# Fitting a minibinder to a bacterial metal-dependent phosphohydrolase

The site on this bacterial metal-dependent phosphohydrolase posed a problem of mixed chemistry. Greasy side chains lay among charged groups and exposed backbone, so a binder had to cover the former without stranding the latter away from water. All structures and binding outcomes here came from computer prediction, with nothing measured experimentally.

Target sequence: MVRLEDIVHSLSLMNRFNGAALFPYSVAQHSLHVASLLPPALRLEGLLHDAAEAYIGDMVSPLKQIMPEYKAVEARINAVVADAFGLVHPEPAAVKQADLAVLAAERVQVLGPSYGPWYKDFPEPAPIRIHSRDWRDVKQAFAHQLRTELAARHASRQA

Starting 86-residue minibinder: QSLAEKFSEEDKKKLSKIGKRMAEFALESFEKGEPPENVIKAMQLFQNLLLKNVPEFVKFAEENEDLPQEEFLKKLLALMRKLASQ

In silico complex, binder last:
């Protein structure tokens, strides 16, 4: 039902921000940045936190407001992904915090400084540098890190 | 941009029926283990076409809201292909 290669393929080709980004910037690249802020025990959760988007796409806010069932389906798919890959579920607060910190950095470095804060509790931007990268290089890095973290999770579960 | 603030409450109600059917399509496809490309393409088409074609989608929802899921989706995709070709 859930296949790692489908997630890798889809998220590597799925660009964030629906055309507003200064350069092509994939969900896969975003996920690598989120994982980079997390302790080893949670890196897999960071890598896969947007995995449901591989199956239902990424949606802009106006559509989400008229598709409340989207969130319900996203949650169901995320639960299946968590079960399939041995993720801590529901999503740990540390993963959410890392996601928001990366988003704060993306606002400045990917959307540009003219975009204001979107939340009143917007955290300090993650201390990362975000560049335009060839999507094939990002795909390869994402696939490699996913396989590495899955192997580590399997070893931990057998111990 | 809060583009959803530009939809009337009646239009939102009709459009949400399409949204419900598309979410059900996505879940069914996922549960069957189908490759996700068709769902993602359908979602992308809807996202790209909606703001310029609100009356057409509202009319579609009104005329087809009681159709079985398979027939509803078939007609929705045909509408979207037609609108995309204009």
């Amino acid at each position: 039902m859930v296949r790692l290669e489908d997630i890798v393929h889809s998220l590597s080709l799925m660009n964030r921000f629906n055309g507003a980004a200064l350069f092509p910037y994939s969900v896969a690249q975003h996920s690598l940045h989120v994982a980079s802020l997390l302790p080893p025990a949670l890196r897999l959760e960071g890598l896969l936190h947007d995995a449901a988007e591989a199956y239902i796409g990424d949606m802009v806010s106006p559509l989400k407001q008229i598709m409340p069932e989207y969130k319900a389906v996203e949650a169901r798919i995320n639960a299946v992904v968590a079960d399939a890959f041995g993720l801590v579920h529901p999503e740990p607060a540390a993963v959410k915090q890392a996601d928001l910190a990366v988003l704060a950095a993306e606002r400045v470095q990917v959307l540009g400084p003219s975009y204001g804060p979107w939340y009143k509790d917007f955290p300090e931007p993650a201390p990362i540098r975000i560049h335009s990268r060839d999507w094939r290089d990002v795909k390869q890095a994402f696939a490699h890190q996913l396989r590495t973290e899955l192997a580590a999770r399997h070893a931990s579960r057998q111990a | 941009q809060s583009l959803a603030e530009k939809f009337s409450e009646e239009d939102k109600k009709k459009l949400s029926k399409i949204g419900k059917r598309m979410a059900e399509f996505a879940l069914e496809s996922f549960e069957k283990g189908e490759p996700p490309e068709n769902v993602i393409k359908a979602m992308q088409l809807f996202q790209n076409l909606l703001l310029k074609n609100v009356p057409e989608f509202v009319k579609f929802a009104e005329e087809n809201e009681d159709l079985p899921q398979e027939e509803f989706l078939k007609k929705l995709l045909a509408l979207m292909r037609k609108l995309a070709s204009q």

The binder met the target mainly through its first two helices and the loop preceding them. Each trial was built on the running best and compared with it. All substitutions were in the binder.

## The two contact helices

Trial 1 combined K20H, L27D and F30M in helix 1. K20 had rested against target E69, L27 against target V73 and R76, and F30 among target M1, V2, Y55, I77 and V80. The set was predicted to be strongly deleterious, and no reliable binding position emerged. Putting a carboxylate in a greasy contact and removing an aromatic ring were both plausible costs, but could not be separated.

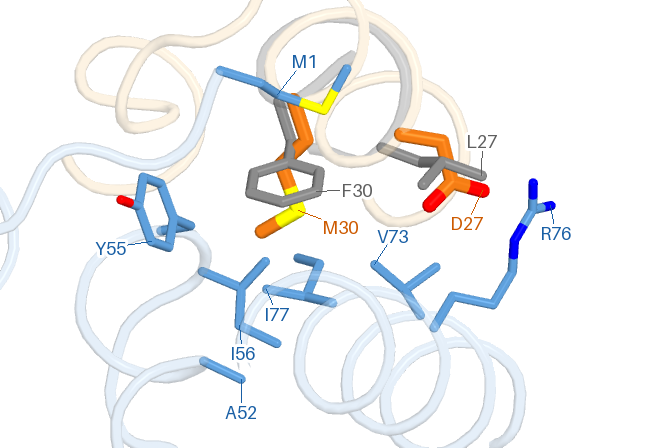
Binder F30M and L27D near target Y55, V73, R76 and I77, overlaid on the earlier design's pose, with old side chains gray, new ones orange and target residues blue. Throughout, dashed lines are the polar contacts of just the one model drawn; the discussion ignores those that don't recur across predictions.

Trial 2 made N48S, at a helix 2 position with no consistent target contact. It was predicted to be neutral. Serine found no partner either, which probably explained the indifference.

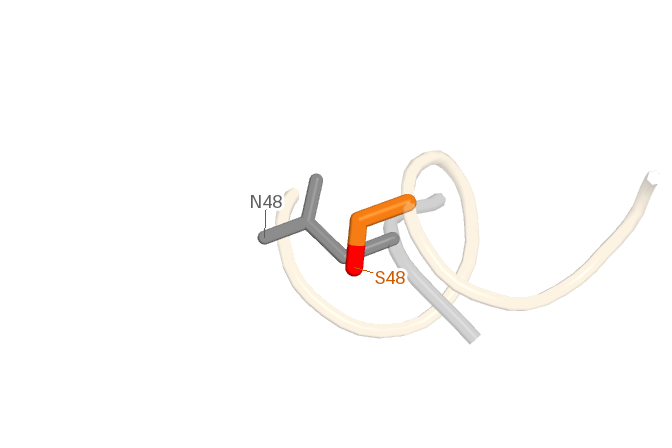
Binder N48S, with no target residue near enough to draw.

Trial 3 introduced G19L in helix 1, where glycine had grazed target M67. The modelled interface deteriorated. Leucine lay against target M59 and M67, while binder M43 lost M59. The branched side chain may have crowded a space that glycine had left for the target's methionines.

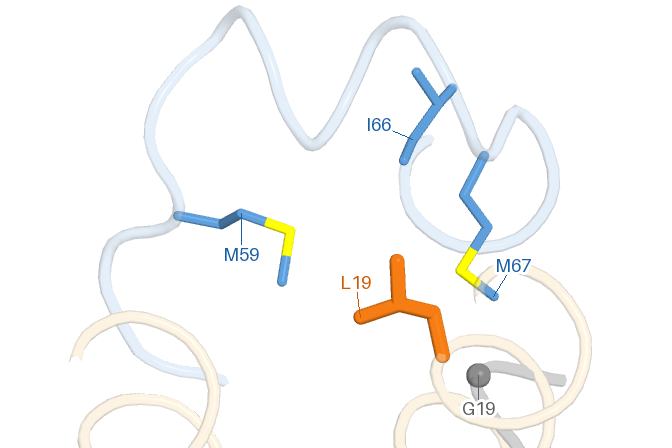
Binder G19L beside target M59, I66 and M67.

In trial 4, M43H replaced a helix 2 methionine that leaned on target M59. Predicted binding was essentially unchanged. Histidine hydrogen-bonded to the backbone of target I56 and met Y70, apparently a fair exchange for the old contact.

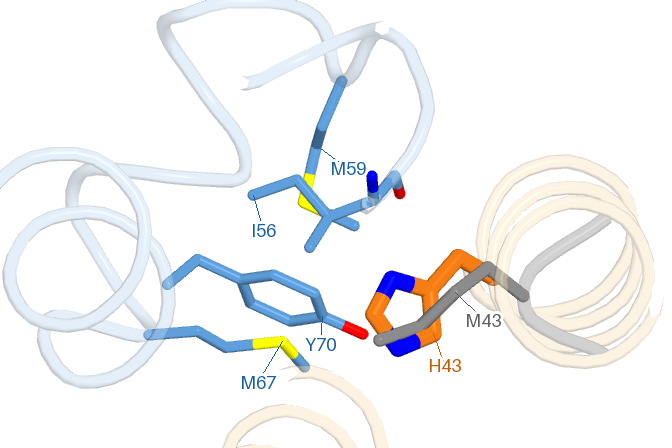
Binder M43H among target I56, M59, M67 and Y70.

Trial 5 tested Q44H next door, where glutamine had only brushed target N18. The substitution was computed to be neutral. Histidine made no lasting contact, and binder K12 slipped off target I66, suggesting that neither original contact was essential.

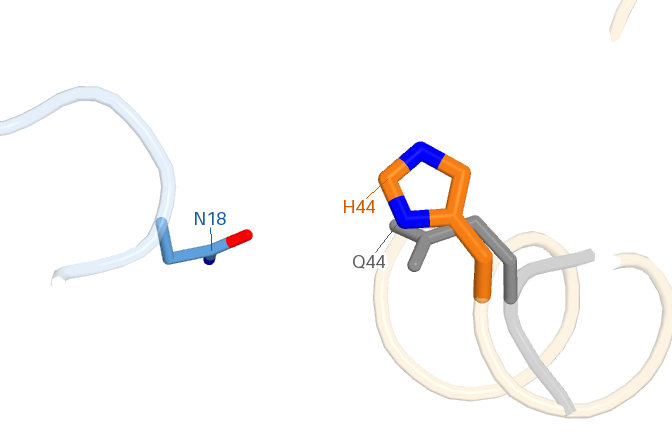
Binder Q44H near target N18.

## Around the target's L63 and I66

Trial 6 placed L50F in helix 2, where leucine had covered target L63. The modelled interface held about level. The ring reached target P62, L63 and I66. Binder A23 gained target M67, F46 gained I66 and Q47 hydrogen-bonded to N18, while K12 lost I66. There seemed to be room for a ring, but little reward.

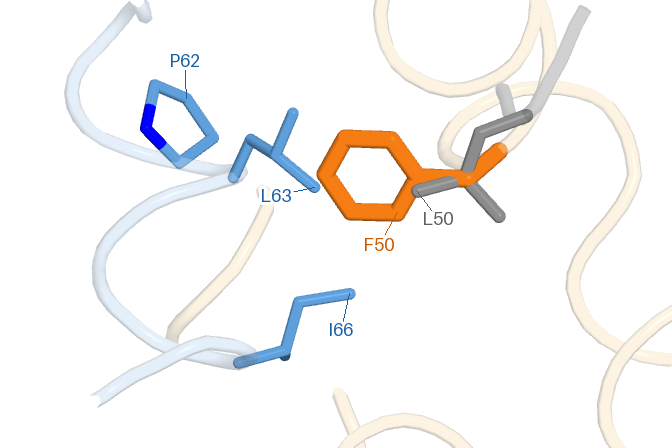
Binder L50F with target P62, L63 and I66.

Trial 7 joined F7G, K12M and Q47M. Both F7, in the opening loop, and K12, in helix 1, had touched target I66. Q47, in helix 2, had lain against target M59, V60 and L63 and hydrogen-bonded to the V60 backbone. Together the substitutions were expected to reduce affinity. G7 lost contact, M12 touched target Q65 and I66, and M47 kept V60 and L63 without the hydrogen bond. Binder A23 and F46 picked up target M67 and I66, respectively. The missing ring or hydrogen bond could have been responsible, though neither was tested alone.

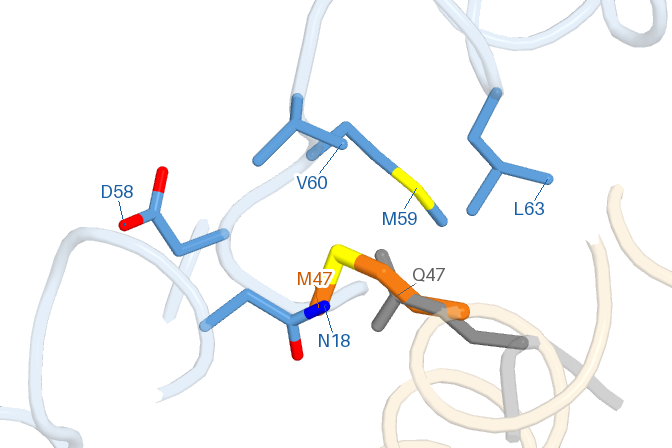
Binder Q47M with target N18, D58, M59, V60 and L63.

## Helix 1 and the edges of the site

Trial 8 made A23R, replacing an alanine that sat against target E69. This was computed to be highly unfavorable. Arginine touched target E69 and V73 but formed no salt bridge. Binder S16 gained a hydrogen bond to E69 and I40 settled against target Y55 and I56, while K12, A26 and M43 lost their respective contacts with I66, I56 and M59. The long side chain probably disturbed the seating of the helix, despite its complementary charge.

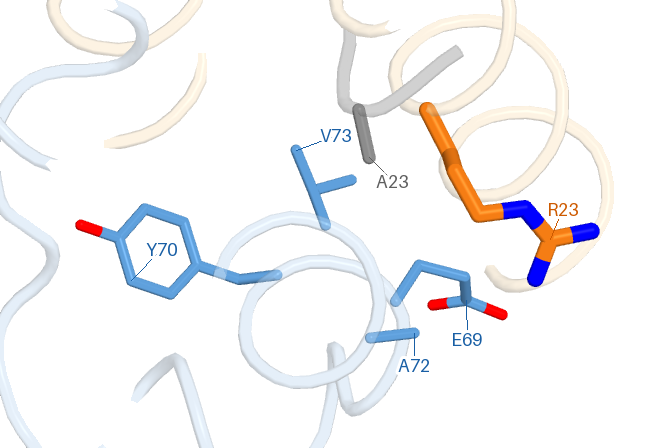
Binder A23R facing target E69, Y70, A72 and V73.

Trial 9 grouped Q1L and F7M in the loop with E37D in helix 2. Q1 had skimmed target P62, F7 had rested on I66, and E37 had just reached H9. The combination was predicted to be neutral. L1 and D37 had no persistent contacts, M7 only grazed I66, and binder L3 left P62. These peripheral contacts apparently contributed little.

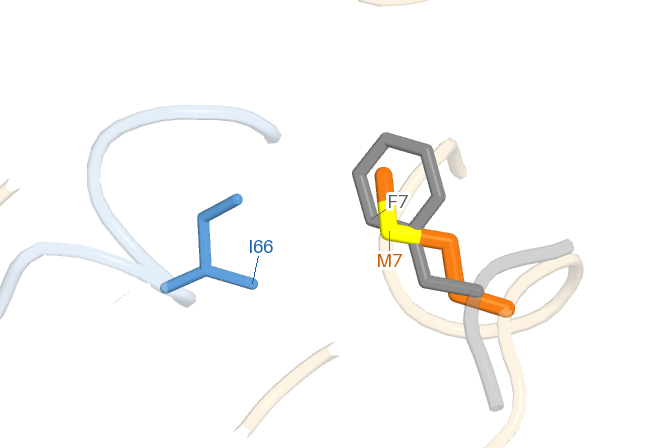
Binder F7M near target I66.

Trial 10 brought together L15K and E31F in helix 1 and I40M in helix 2. L15 had lain against target I66, E31 had formed a salt bridge with R76, and I40 had lightly touched S10, M14 and the stretch from E53 to G57. The modelled interface deteriorated sharply, leaving no dependable pose. A charge against I66 was one possible cause, but the other substitutions could have contributed.

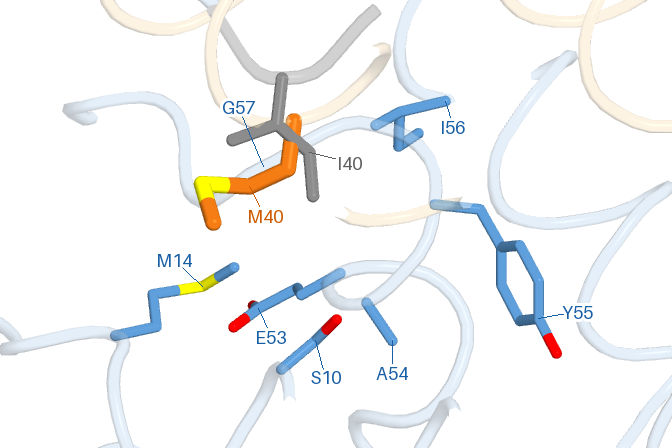
Binder I40M with target S10, M14 and E53 through G57.

Trial 11 combined S16D and A26L in helix 1 with L50S. S16 had brushed target I66 and E69, A26 had touched I56, and L50 had covered L63. No real change in affinity was predicted, although the binder shifted. D16 met target M67, P68 and E69 and hydrogen-bonded to the backbone of E69 and Y70, at the price of lying near E69's like charge. L26 reached target Y55 and I77, while S50 scarcely met L63.

Elsewhere, binder K20 formed a salt bridge with target E69, A23 moved from E69 to Y70, and E24 reached V73. F30 lost I77, and E31 lost its salt bridge with R76. Gains and losses appeared to cancel.

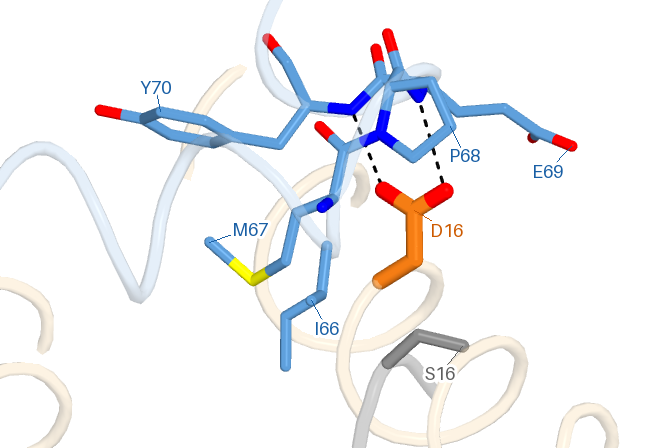
Binder S16D beside target I66, M67, P68, E69 and Y70.

## Helix 2 along the target's Y55 and I56

Trial 12 made P36I early in helix 2, where proline had contacted target A54 and Y55. It was predicted to be beneficial and became the running best. Isoleucine kept Y55 and reached target D6. Binder S16 gained a hydrogen bond to the backbone of target I66, while M43 lost M59. The larger nonpolar side chain may have fitted better beside the tyrosine, though freeing the backbone from proline could also have mattered.

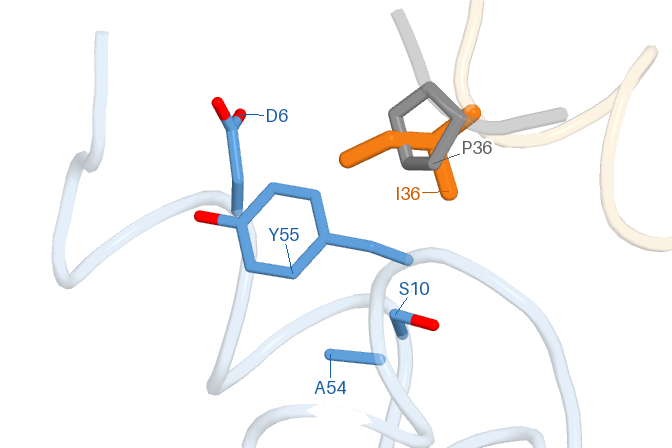
Binder P36I with target D6, S10, A54 and Y55.

Trial 13 added E31D, M43A and L50E to that design. E31 had paired with target R76, M43 now rested on Y70, and L50 lay on L63. The trio was expected to reduce affinity severely, and the model could not place the binder with confidence. A shorter acid, a truncated methionine and a charge beside L63 were all suspects. Since L50S had been tolerated in trial 11, losing that leucine seemed an insufficient explanation.

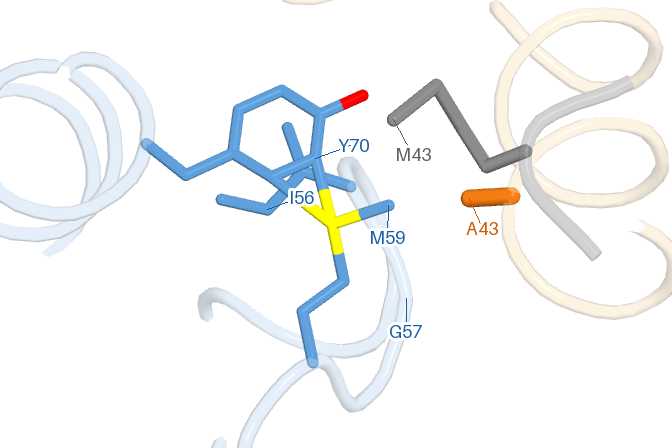
Binder M43A near target I56, G57, M59 and Y70.

Trial 14 combined S16A with N38E and I40V, the latter two in helix 2. S16 had hydrogen-bonded to the target's I66 backbone, N38 had lacked a regular partner, and I40 had leaned on I56. The modelled interface improved, and all three substitutions joined P36I in the running best.

A16 only grazed I66, E38 remained unpartnered, and V40 fitted against target M14 and G57. Binder A23 gained target Y70, M43 gained I56 and N48 hydrogen-bonded to N18, while V39 lost I56. Valine may have let helix 2 settle closer, and alanine may have steadied helix 1, but the credit belonged to the set.

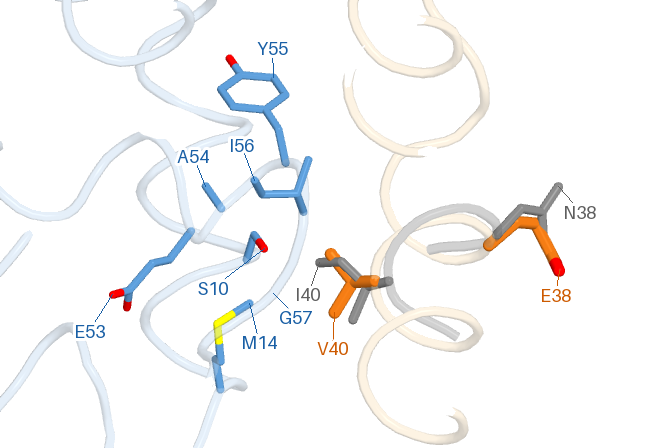
Binder I40V and N38E, with target S10, M14 and E53 through G57.

## The contact helices and the scaffold behind them

Trial 15 tested K20Q, A23E and I36R. K20 had touched target E69, A23 had touched E69 and Y70, and I36 had lain against D6 and Y55. The result was computed to be very unfavorable. Q20 merely brushed target P68. E23 met M67, E69 and Y70, with hydrogen bonds to the backbone of the last two. R36 kept its neighbors, adding a salt bridge to D6 and a hydrogen bond to S10.

Binder K12 traded target I66 for a hydrogen bond to Q65, L50 gained I66, and M43 lost I56 and Y70. The new polar bonds may not have repaid the cost of burying charges. Crowding at position 23 would also have fitted trial 8, although A23E was not isolated.

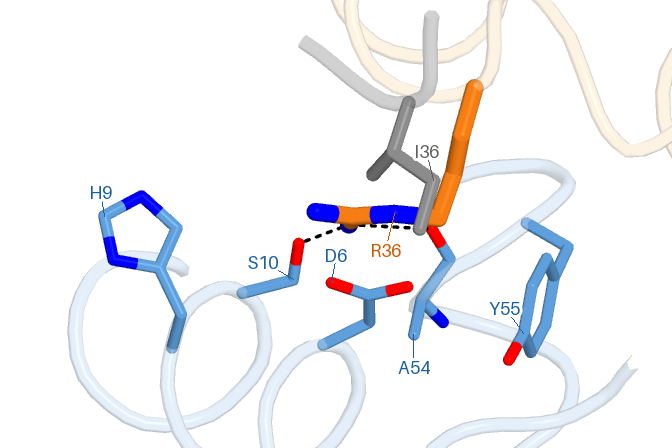
Binder I36R with target D6, H9, S10, A54 and Y55.

Trial 16 made L77I in helix 4, at a position with no sustained target contact. The predicted effect was neutral. Isoleucine also stayed clear of the target, and the scaffold seemed to accept this conservative swap.

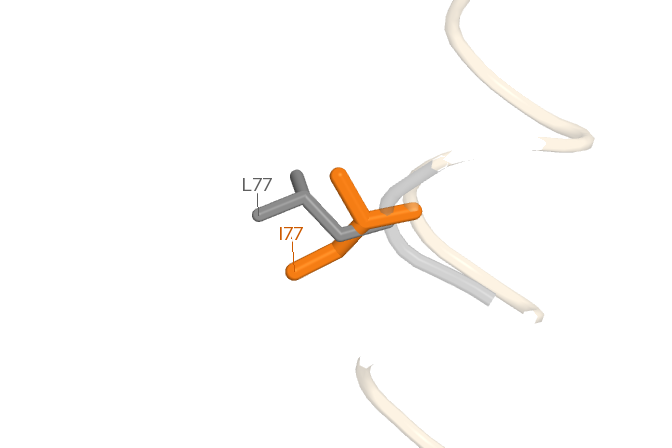
Binder L77I, with no target residue within drawing range.

Trial 17 introduced K12Y, where lysine had rested against target I66. It was predicted to be markedly deleterious. Tyrosine still touched I66, but binder L15 lost that residue and A23 lost target Y70. The rigid ring may have nudged helix 1 out of place, though these contact changes did not fully explain so large an effect.

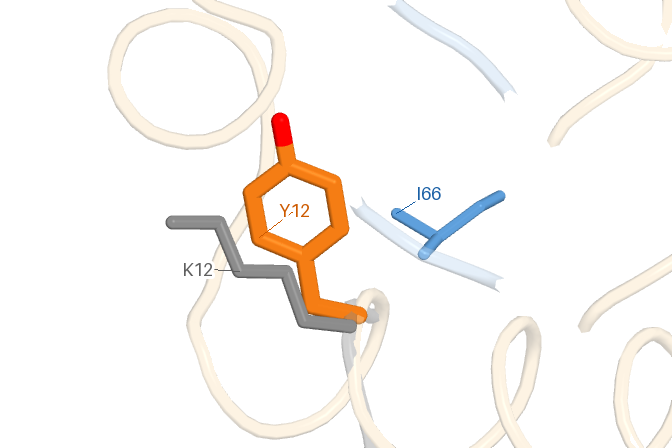
Binder K12Y beside target I66, with the old binder overlaid on the new pose.

## The complete interface

The best design overall came from trial 14 and carried S16A, P36I, N38E and I40V. It had a confidently modelled interface and was predicted to bind far better than the start.

Final sequence: QSLAEKFSEEDKKKLAKIGKRMAEFALESFEKGEPIEEVVKAMQLFQNLLLKNVPEFVKFAEENEDLPQEEFLKKLLALMRKLASQ

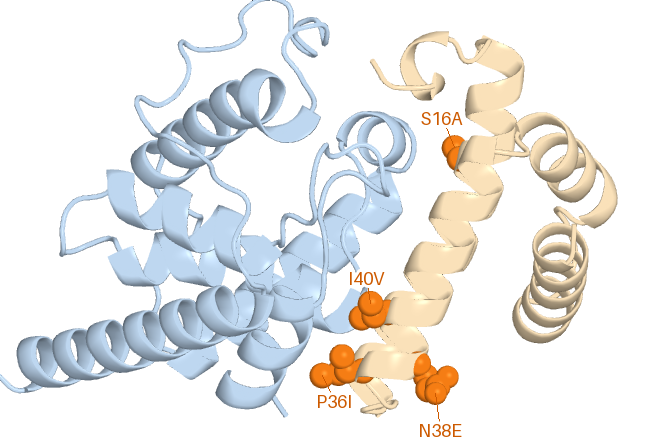
The whole final complex, with the target pale blue, the binder pale orange and side chains that differ from the start as orange spheres.

Along helix 1, the predictions favored keeping nonpolar residues against the target's greasy patches: L15 on I66, L27 on V73, and F30 on Y55, I77 and V80. This evidence came from contacts and grouped substitutions. Single substitutions argued more directly for glycine at 19, alanine at 23 and lysine over tyrosine at 12. Binder K20 and E31 faced opposite charges on target E69 and R76, although the R76 salt bridge could be lost in a shifted pose.

Along helix 2, they favored isoleucine at 36 beside target Y55 and, as part of a set, valine at 40 against M14 and G57. Binder M43 covered target I56 and Y70, and histidine had been tolerated there earlier. Polar side chains suited the target's exposed loops, where binder Q44 hydrogen-bonded to the D58 backbone, Q47 to the D58 and V60 backbone, and N48 to N18. Positions 44, 48 and 50 had accepted alternatives in the starting design.

The predictions disfavored leucine at 19, large charged residues at 23 and tyrosine at 12, as well as combinations that put charges on the nonpolar contacts at 15, 27, 36 or 50. Overall, they favored a close nonpolar fit, with neutral polar groups meeting the target's exposed backbone.